# Minibinder variants against an N-acetyltransferase domain protein

The target was an N-acetyltransferase domain-containing protein from [Eubacterium] siraeum: MAEPVTARQNAIYDCTHIYLDAFDKKGPIGDLHSEAVAEYLERFTKTENCFMYTLIEKDVIVGFLTACEIPGILSRNIKIDTVAIAPEYQNKGYGTVMMNKFFNLFENAVFS

The starting design was an 80-residue minibinder: MSEEEKLIVKIAAEYFKDGGKPQRIVTMTISYLDDDGNPIELLDITITAYDEKEAKEAKKVLEEFAPKIVKKFAEELEKQ

Co-folded model of the target and the binder:
């Protein structure tokens, strides 16, 4: 098993593909939809307190999630914006596995 | 009242259909009741789900995670 890994540029391309396949290939601006998705994903890798986590099985990215932490006065606020699993891996529990792994990492960070 | 009994967990799913793209928001909030009975938020997790199936999965994950994180909050409060 690979631990969740901060995405690299190559992962942006694969995750864009997963997003489009999972959520409908039609976009609001046609051919530019894939570029918009890629920029959205890249922003999560470049923005402080934002993350794109990937789930990898046998060297293949099977899914990803995007999240940001927004500080509150006394609270920690975690916003998970997208959870996506490639269609061929759907309905096999990978979404649950990915979210559980993310929350386990978060649990440790909250009490540090 | 024990420190654990002062911790309140709320998990909810909400659906928006009208006026645009459908989306579901699944939330978990953990709050602490102070001596005056006022809730003080300690943790808020929000998950945007694409459809009802994903929302149900997210809610189930949060329901399973909640006891673990509540126990950790209670342990930290008891150290004080």
């Amino acid at each position: 098993m690979a631990e969740p890994v901060t995405a690299r540029q190559n992962a942006i391309y694969d995750c864009t593909h997963i997003y489009l396949d999972a959520f409908d290939k039609k976009g609001p601006i046609g051919d530019l939809h894939s570029e918009a998705v890629a920029e959205y994903l890249e922003r999560f890798t470049k923005t402080e307190n934002c993350f794109m986590y990937t789930l990898i099985e046998k060297d293949v990215i099977v899914g990803f999630l995007t999240a940001c932490e927004i500080p509150g006065i006394l609270s920690r606020n975690i916003k998970i914006d997208t959870v996506a699993i490639a269609p061929e891996y759907q309905n096999k529990g990978y979404g649950t596995v990915m979210m559980n792994k993310f929350f386990n990492l978060f649990e440790n960070a909250v009490f540090s | 009242m024990s420190e654990e009994e002062k911790l309140i967990v709320k998990i909810a799913a909400e659906y928006f259909k009208d006026g645009g793209k459908p989306q579901r928001i699944v939330t978990m909030t953990i709050s602490y009741l102070d001596d005056d009975g006022n809730p003080i938020e300690l943790l808020d997790i929000t998950i945007t789900a694409y459809d009802e199936k994903e929302a149900k999965e997210a809610k189930k994950v949060l329901e399973e995670f909640a006891p673990k994180i509540v126990k950790k909050f209670a342990e930290e409060l008891e150290k004080q």

All structures were predicted, and all effects on binding were computed from them rather than measured.

The site centred on a target strand, from R76 onward, and the neighbouring helix carrying T96, M99, F103, F106, E107 and F111. The binder's third strand paired with the target strand through backbone hydrogen bonds to R76, I78 and I80, while the binder's helix lay along the target helix. Between these two binder elements, a loop reached target F23. Each variant was compared with the parent sequence, meaning the best design up to that point. All mutations were in the binder.

## The central helix and the pairing strand

The first variant was L42I+V61Q+L62P+F65L. Binder L42 had hydrogen-bonded through its backbone to target R76. In the helix, V61 had touched target T96, M99 and F103, L62 had touched F103, and F65 had touched F103 and E107. The modelled interface deteriorated sharply, and no reliable binding arrangement was predicted. Proline tends to disrupt a helix, and three side chains facing target F103 changed together. Either could explain the loss, but no single mutation could be blamed.

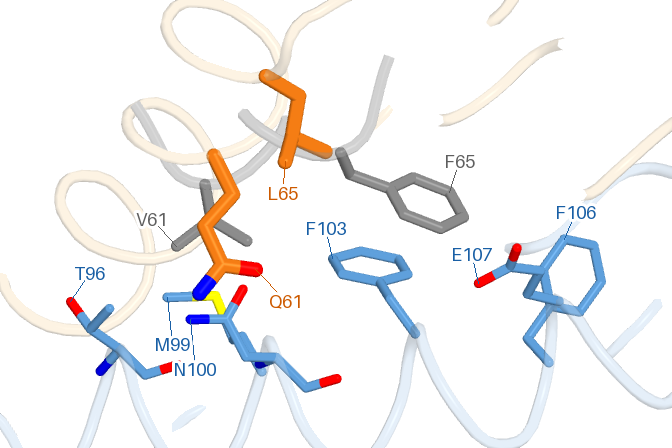
V61Q and F65L are overlaid on the parent's pose near target M99, F103 and E107, with old side chains in gray, new ones in orange and target residues in blue. In every panel, a dashed line is a polar contact in that particular model; the text counts only contacts that most of the models share.

E41P+T46E altered the pairing strand. Binder E41 had only grazed target L74 and S75, whereas T46 had made backbone hydrogen bonds to target I78 and I80 and rested against target K79. The modelled interface was essentially unchanged, and the parent was kept. P41 settled against target S75 and E46 retained the threonine's contacts, while binder I45 lost target I78 and binder I69 lost target E107. The strand pairing probably survived because it relied on main-chain atoms.

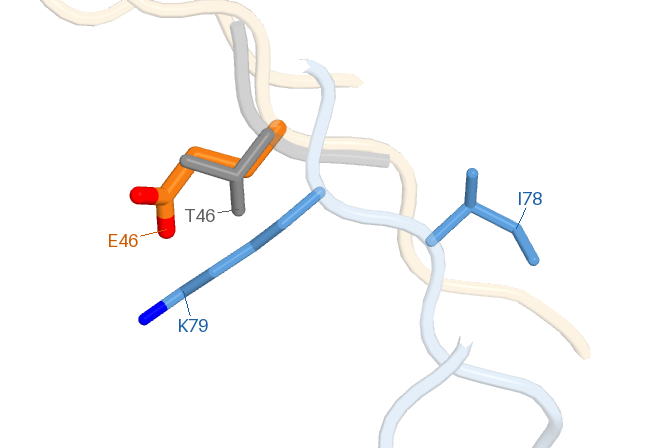
T46E is shown beside target I78 and K79.

T46E was then made alone, replacing the same threonine across from target I78, K79 and I80. It was expected neither to help nor to hurt and was not retained. The backbone bonds and the contact with target K79 persisted. Although glutamate could in principle pair with that lysine, no salt bridge appeared.

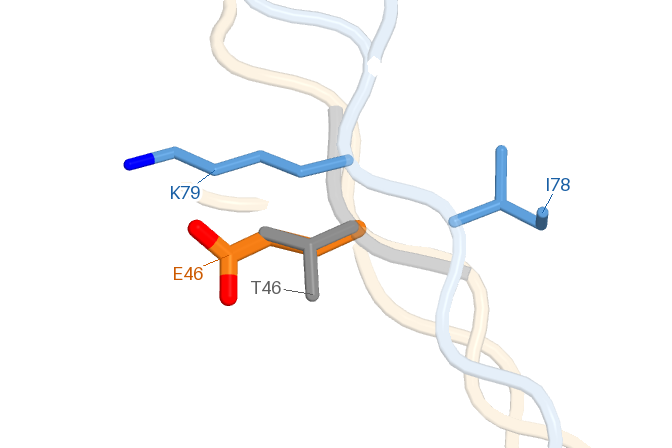
The single mutation T46E is drawn with target I78 and K79.

## The binder helix along the target helix

I69M replaced a helix residue that had lain against target E107 and F111. The modelled interface improved, and this variant became the parent sequence. M69 touched the same target residues, and binder I45 lost its contact with target I78, so the contacts did not explain the gain. Unbranched, flexible methionine may have fitted the aromatic ring more comfortably, and it also suits a helix well.

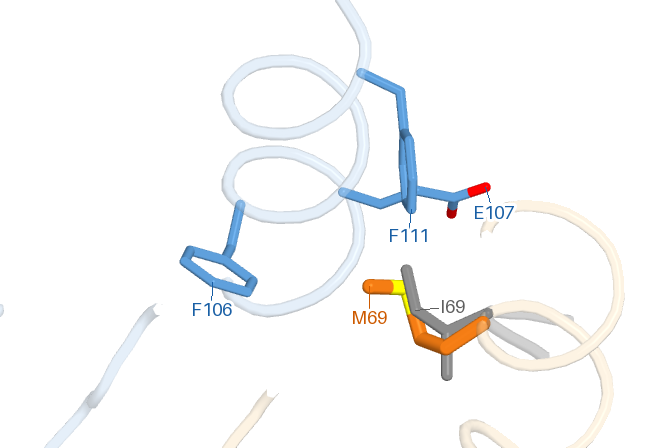
I69M is shown among target F106, E107 and F111.

V61A shortened the side chain that had met target T96, M99 and F103. This mutation was expected to hurt substantially and was discarded. A61 still reached those residues, and binder E57 gained hydrogen bonds to the backbone of target G95 and T96, while binder K60 met T96. In the strand, however, binder T46 lost target K79 and binder I47 lost target F103. The smaller residue may have let the helix shift in a way that this particular sequence accommodated poorly.

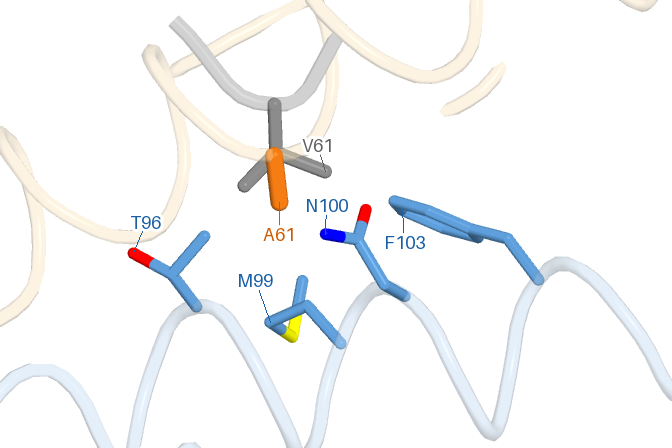
V61A is drawn facing target T96, M99, N100 and F103.

I47M+L62E combined a strand mutation with a helix mutation. Binder I47 had contacted target I80 and F103, and binder L62 had also contacted F103. The modelled interface deteriorated severely, leaving no dependable pose, and the parent stood. Placing a charge in this nonpolar cluster was a plausible cause, although the methionine's contribution could not be separated.

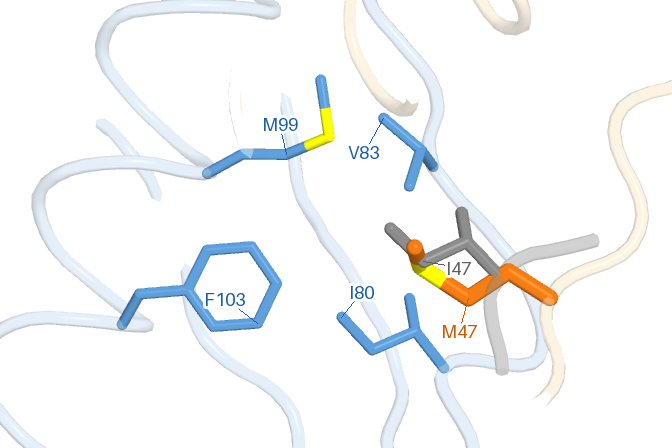
I47M is superimposed on the parent's pose, with target I80, V83, M99 and F103.

Further along the helix, K72R+F73Y changed two residues that had both rested on target F111. The pair was expected to help and was carried forward. Both new side chains kept that contact, and R72 added a salt bridge to target E107. Arginine's broad charged group can pair with a carboxylate while the rest of the side chain lies against a ring, which likely suited this spot. Neither mutation was tested alone, however.

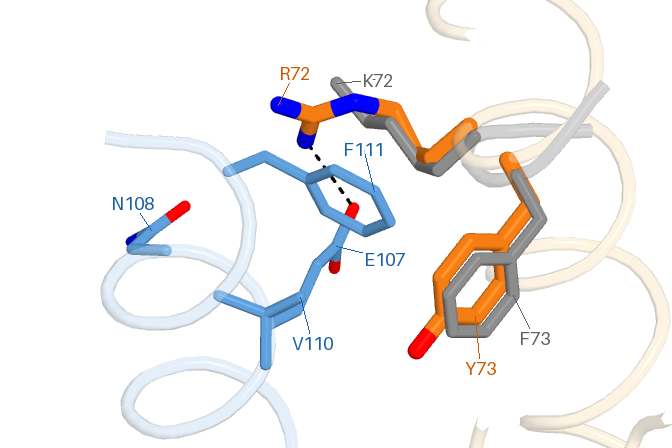
K72R and F73Y are shown with target E107, N108, V110 and F111.

## Leucines near target F106 and F103

L43F enlarged a strand residue that had sat against target R76 and F106. A large deterioration of the modelled interface followed, and leucine was kept. F43 touched target I78 and F106 but no longer R76. Binder I45 gained target I78 and I80 and binder R72 packed against target E107, while binder T46 and I47 lost target K79 and F103, respectively. The rigid ring may have displaced the strand, and the added contacts evidently did not compensate.

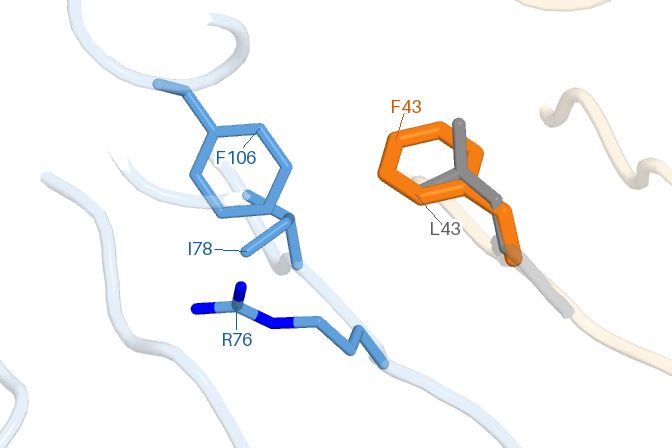
L43F is drawn next to target R76, I78 and F106.

L62W changed only the helix leucine that had contacted target F103. It was expected to hurt greatly and was rejected. The complex could not be modelled with confidence. Tryptophan was probably too bulky, whether for the interface or for the binder's own core. Together with the proline and glutamate variants, this suggested a need for a nonpolar, helix-compatible side chain of about leucine's size.

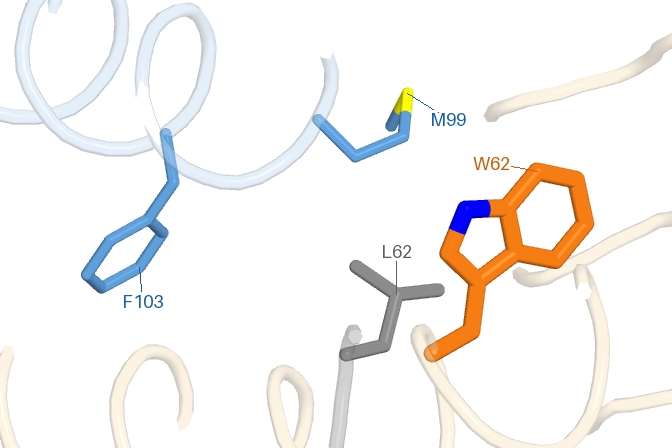
L62W is shown with target M99 and F103.

## The strand, the loop and the start of the helix

The next variant was D44N+Y50R+E54M+V61A. Binder D44 had paired with the backbone of target R76 and I78 and touched N77, and Y50 in the loop had lain on target F23. In the helix, E54 had scarcely reached target F23 and V83, and V61 had contacted target T96, M99 and F103. The modelled interface improved, so all four mutations entered the parent sequence.

N44 kept the strand pairing and added a hydrogen bond to target N77. R50 hydrogen-bonded to target Y19 and lay against both Y19 and F23, and M54 made a nonpolar contact with target V83. A61 kept target T96 and F103, while binder I47 moved from target F103 to M99. Binder E57 met target G93 and bonded to the backbone of G95, and binder T46 lost target K79. Since V61A alone had been expected to hurt, its effect apparently depended on context. The accompanying mutations may have supported a shifted helix or simply outweighed its cost.

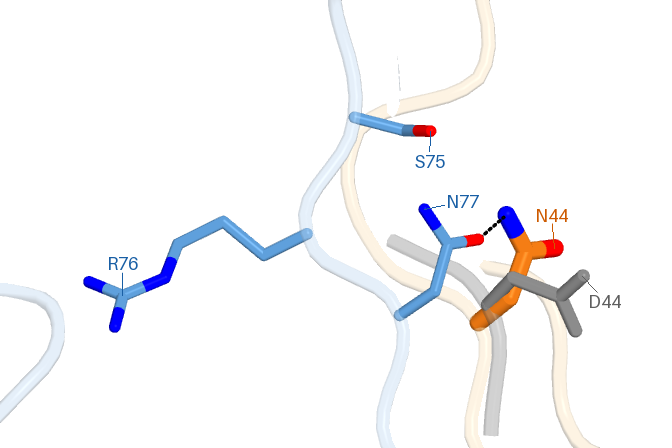
D44N is shown opposite target S75, R76 and N77.

T46E was revisited in this new parent, where the threonine had made only its backbone bonds to target I78 and I80. Once again the modelled interface held level, and the mutation was not adopted. Those bonds remained, although binder N44 lost its hydrogen bond and packing with target N77. That contact therefore seemed unlikely to account alone for the preceding gain.

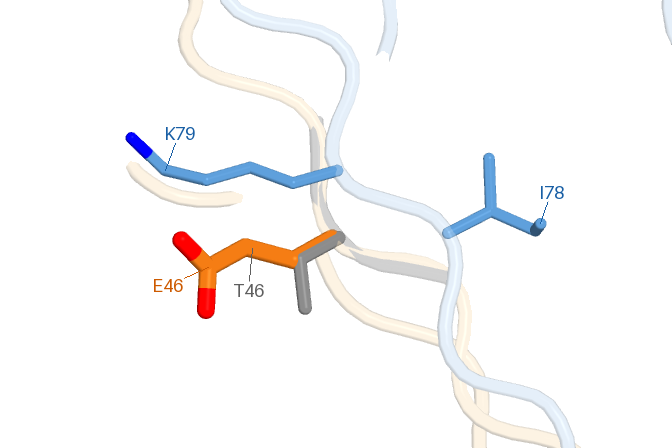
T46E is drawn across from target I78 and K79.

I45V+T46E added a change at the adjacent isoleucine, which had touched target F103, to the mutation of the backbone-paired threonine. No appreciable effect on binding was predicted, and the parent remained. V45 still reached target F103, E46 touched target K79, and binder I40 met target L74. Binder F65 and K68 stopped packing against target E107. Valine probably served because it kept the branched, strand-favoring shape of isoleucine.

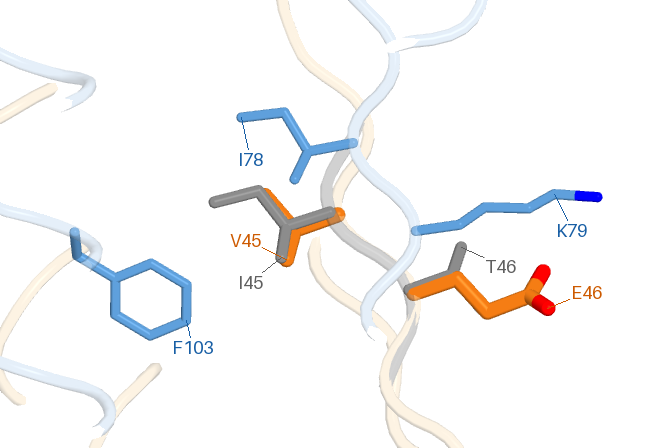
I45V and T46E are shown with target I78, K79 and F103.

## Strand and helix positions together

N44L+I45L+E57H+Y73F spanned the interface. Besides its backbone pairing, binder N44 had hydrogen-bonded to target N77, while I45 had touched target F103 and Y73 had touched target F111. Binder E57 had lain against target G93, G95 and T96, bonding to the backbone of the latter two. The combination was expected to hurt considerably and was dropped.

L44 kept the pairing but lost the bond to target N77, L45 reached target F103 and F106, and F73 stayed on target F111. H57 only brushed target T96, which binder K60 and A61 also lost. A carboxylate is well suited to accepting hydrogen bonds from the exposed amides at the start of a helix, so losing E57 may have released this end of the interface. The other mutations could also have contributed.

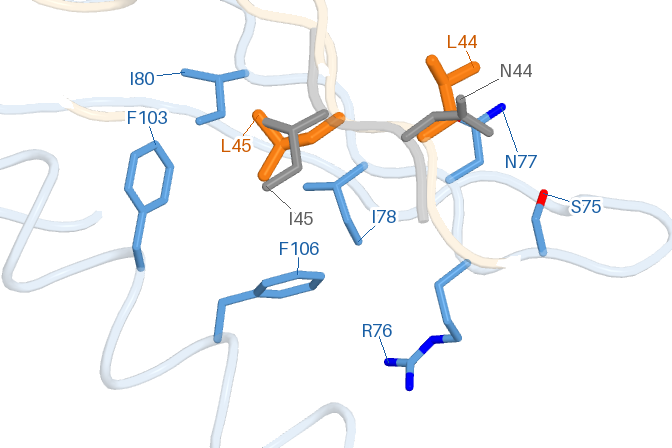
N44L and I45L are drawn near target R76, N77, I78, I80, F103 and F106.

In L42I+I45L+R50E+A58L, the replaced residues had provided a backbone bond to target R76 (L42), contact with target F103 (I45), a hydrogen bond to target Y19 with packing on Y19 and F23 (R50), and contact with target M99 (A58). The modelled interface deteriorated, and the parent was retained. I42 and L58 kept their partners, but L45 exchanged target F103 for I78, I80 and F106, and E50 touched only target F23. Binder I47 lost target M99, and binder E57 lost target G93 and its bond to G95. The loss of target Y19, or a helix nudged outward by the larger L58, could each have been responsible.

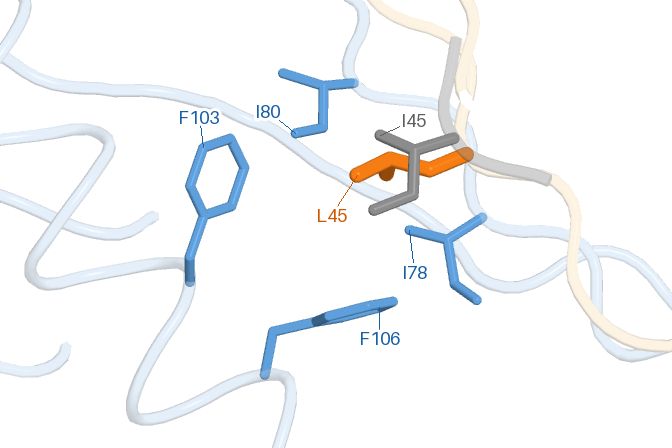
I45L is shown among target I78, I80, F103 and F106.

I47M+E57N+A61R+M69V followed. Binder I47 had contacted target I80 and M99, E57 had engaged target G93, G95 and T96, A61 had faced target T96 and F103, and M69 had lain on target E107 and F111. The variant was expected to hurt badly and went no further. M47 kept only target I80, N57 made no lasting contact, and V69 hardly reached target F111. R61 hydrogen-bonded to target T96 and touched M99, but binder M54, A58 and K60 lost target V83, M99 and T96, respectively. The long arginine may have wedged the helices apart just as the glutamate anchor was removed, although neither effect was isolated.

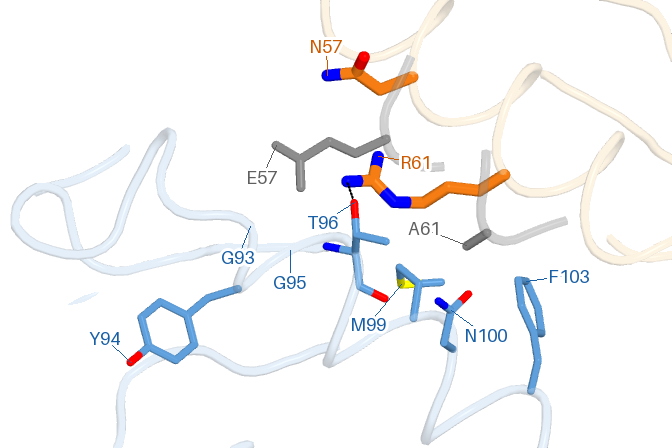
A61R and E57N are drawn with target G93, G95, T96, M99 and F103.

I45V was then tested alone at the strand position touching target F103. The modelled interface neither improved nor deteriorated, and isoleucine stayed. V45 preserved the contact. Binder F65 and K68 lost target E107, including the K68 salt bridge, which suggested that these contacts were dispensable in this setting.

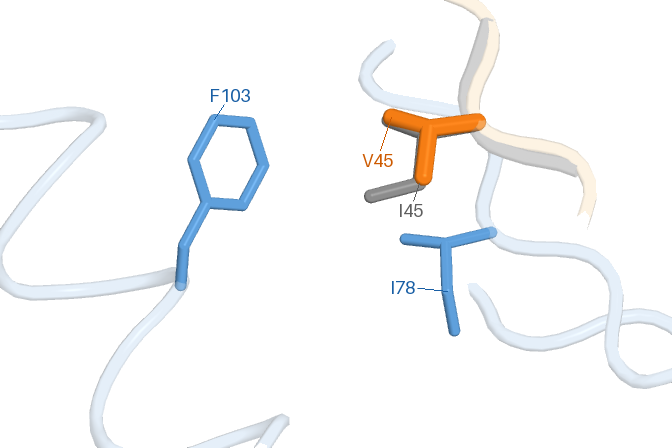
I45V is shown beside target I78 and F103.

## The ends of the binder helix

K79A removed a lysine near the binder's C-terminus that had made no persistent contact with the target. It was expected to make little difference and was not kept. A79 likewise stayed clear of the target, consistent with a position outside the interface, although distant binder K53 came to rest on target N91.

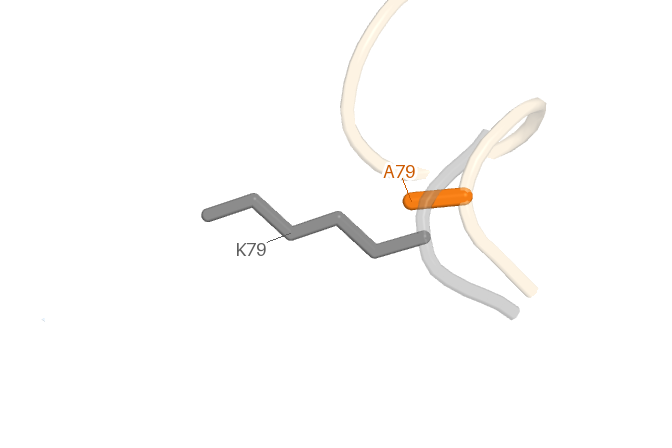
K79A is shown with no target residue close enough to be drawn.

K53Q replaced a residue at the start of the helix that had only skimmed target N91 in the parent. The modelled interface stayed much as it was, and the parent was kept. Q53 made the same marginal contact, suggesting that the charge here mattered little.

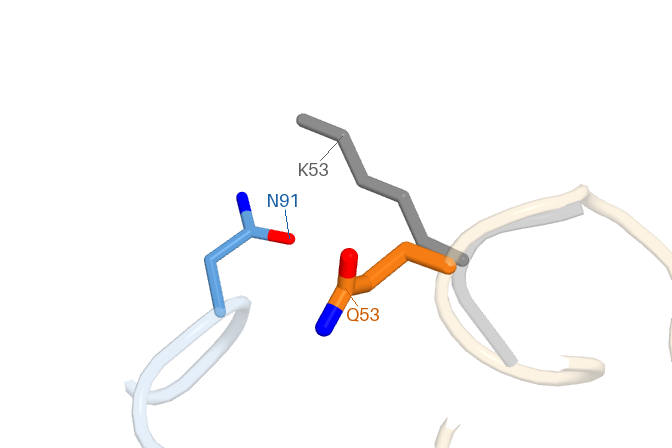
K53Q is drawn near target N91.

## The complex and the target's preferences

The best design carried D44N+Y50R+E54M+V61A+I69M+K72R+F73Y. Its interface was predicted with confidence and was greatly improved over that of the starting design.

Its sequence was: MSEEEKLIVKIAAEYFKDGGKPQRIVTMTISYLDDDGNPIELLNITITARDEKMAKEAKKALEEFAPKMVKRYAEELEKQ

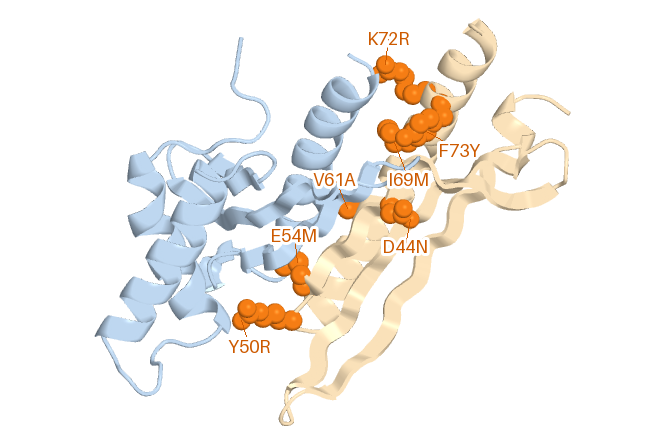
The whole final complex is shown with the target in pale blue, the binder in pale orange and side chains that differ from the start as orange spheres.

The predictions favored a binder strand whose positions 42, 44, 46 and 48 paired with the backbone of target R76, I78 and I80, beside a nonpolar cluster covering target M99, F103 and F106. That cluster held leucine at binder 43 and 62, isoleucine or valine at 45, isoleucine at 47 and phenylalanine at 65. Position 61 accommodated valine, or alanine when accompanied by N44, R50 and M54.

Around target E107 and F111, the predictions favored methionine at binder 69, with arginine at 72 and tyrosine at 73 as a pair. At the other end, the preferred design placed binder R50 against target Y19 and F23, binder M54 against target V83, and binder E57 at the backbone of target G95 and T96. Support for those residues came only from combined mutations. Binder positions 41, 46, 53 and 79 tolerated the substitutions tried.

The clearest changes to avoid were larger aromatic residues at binder 43 or 62, and alanine at 61 on its own. Proline or charge at 62, long polar side chains at 61, leucine at 45, methionine at 47 and replacement of E57 appeared only in combinations expected to hurt, so each warranted caution without being individually established as a cause.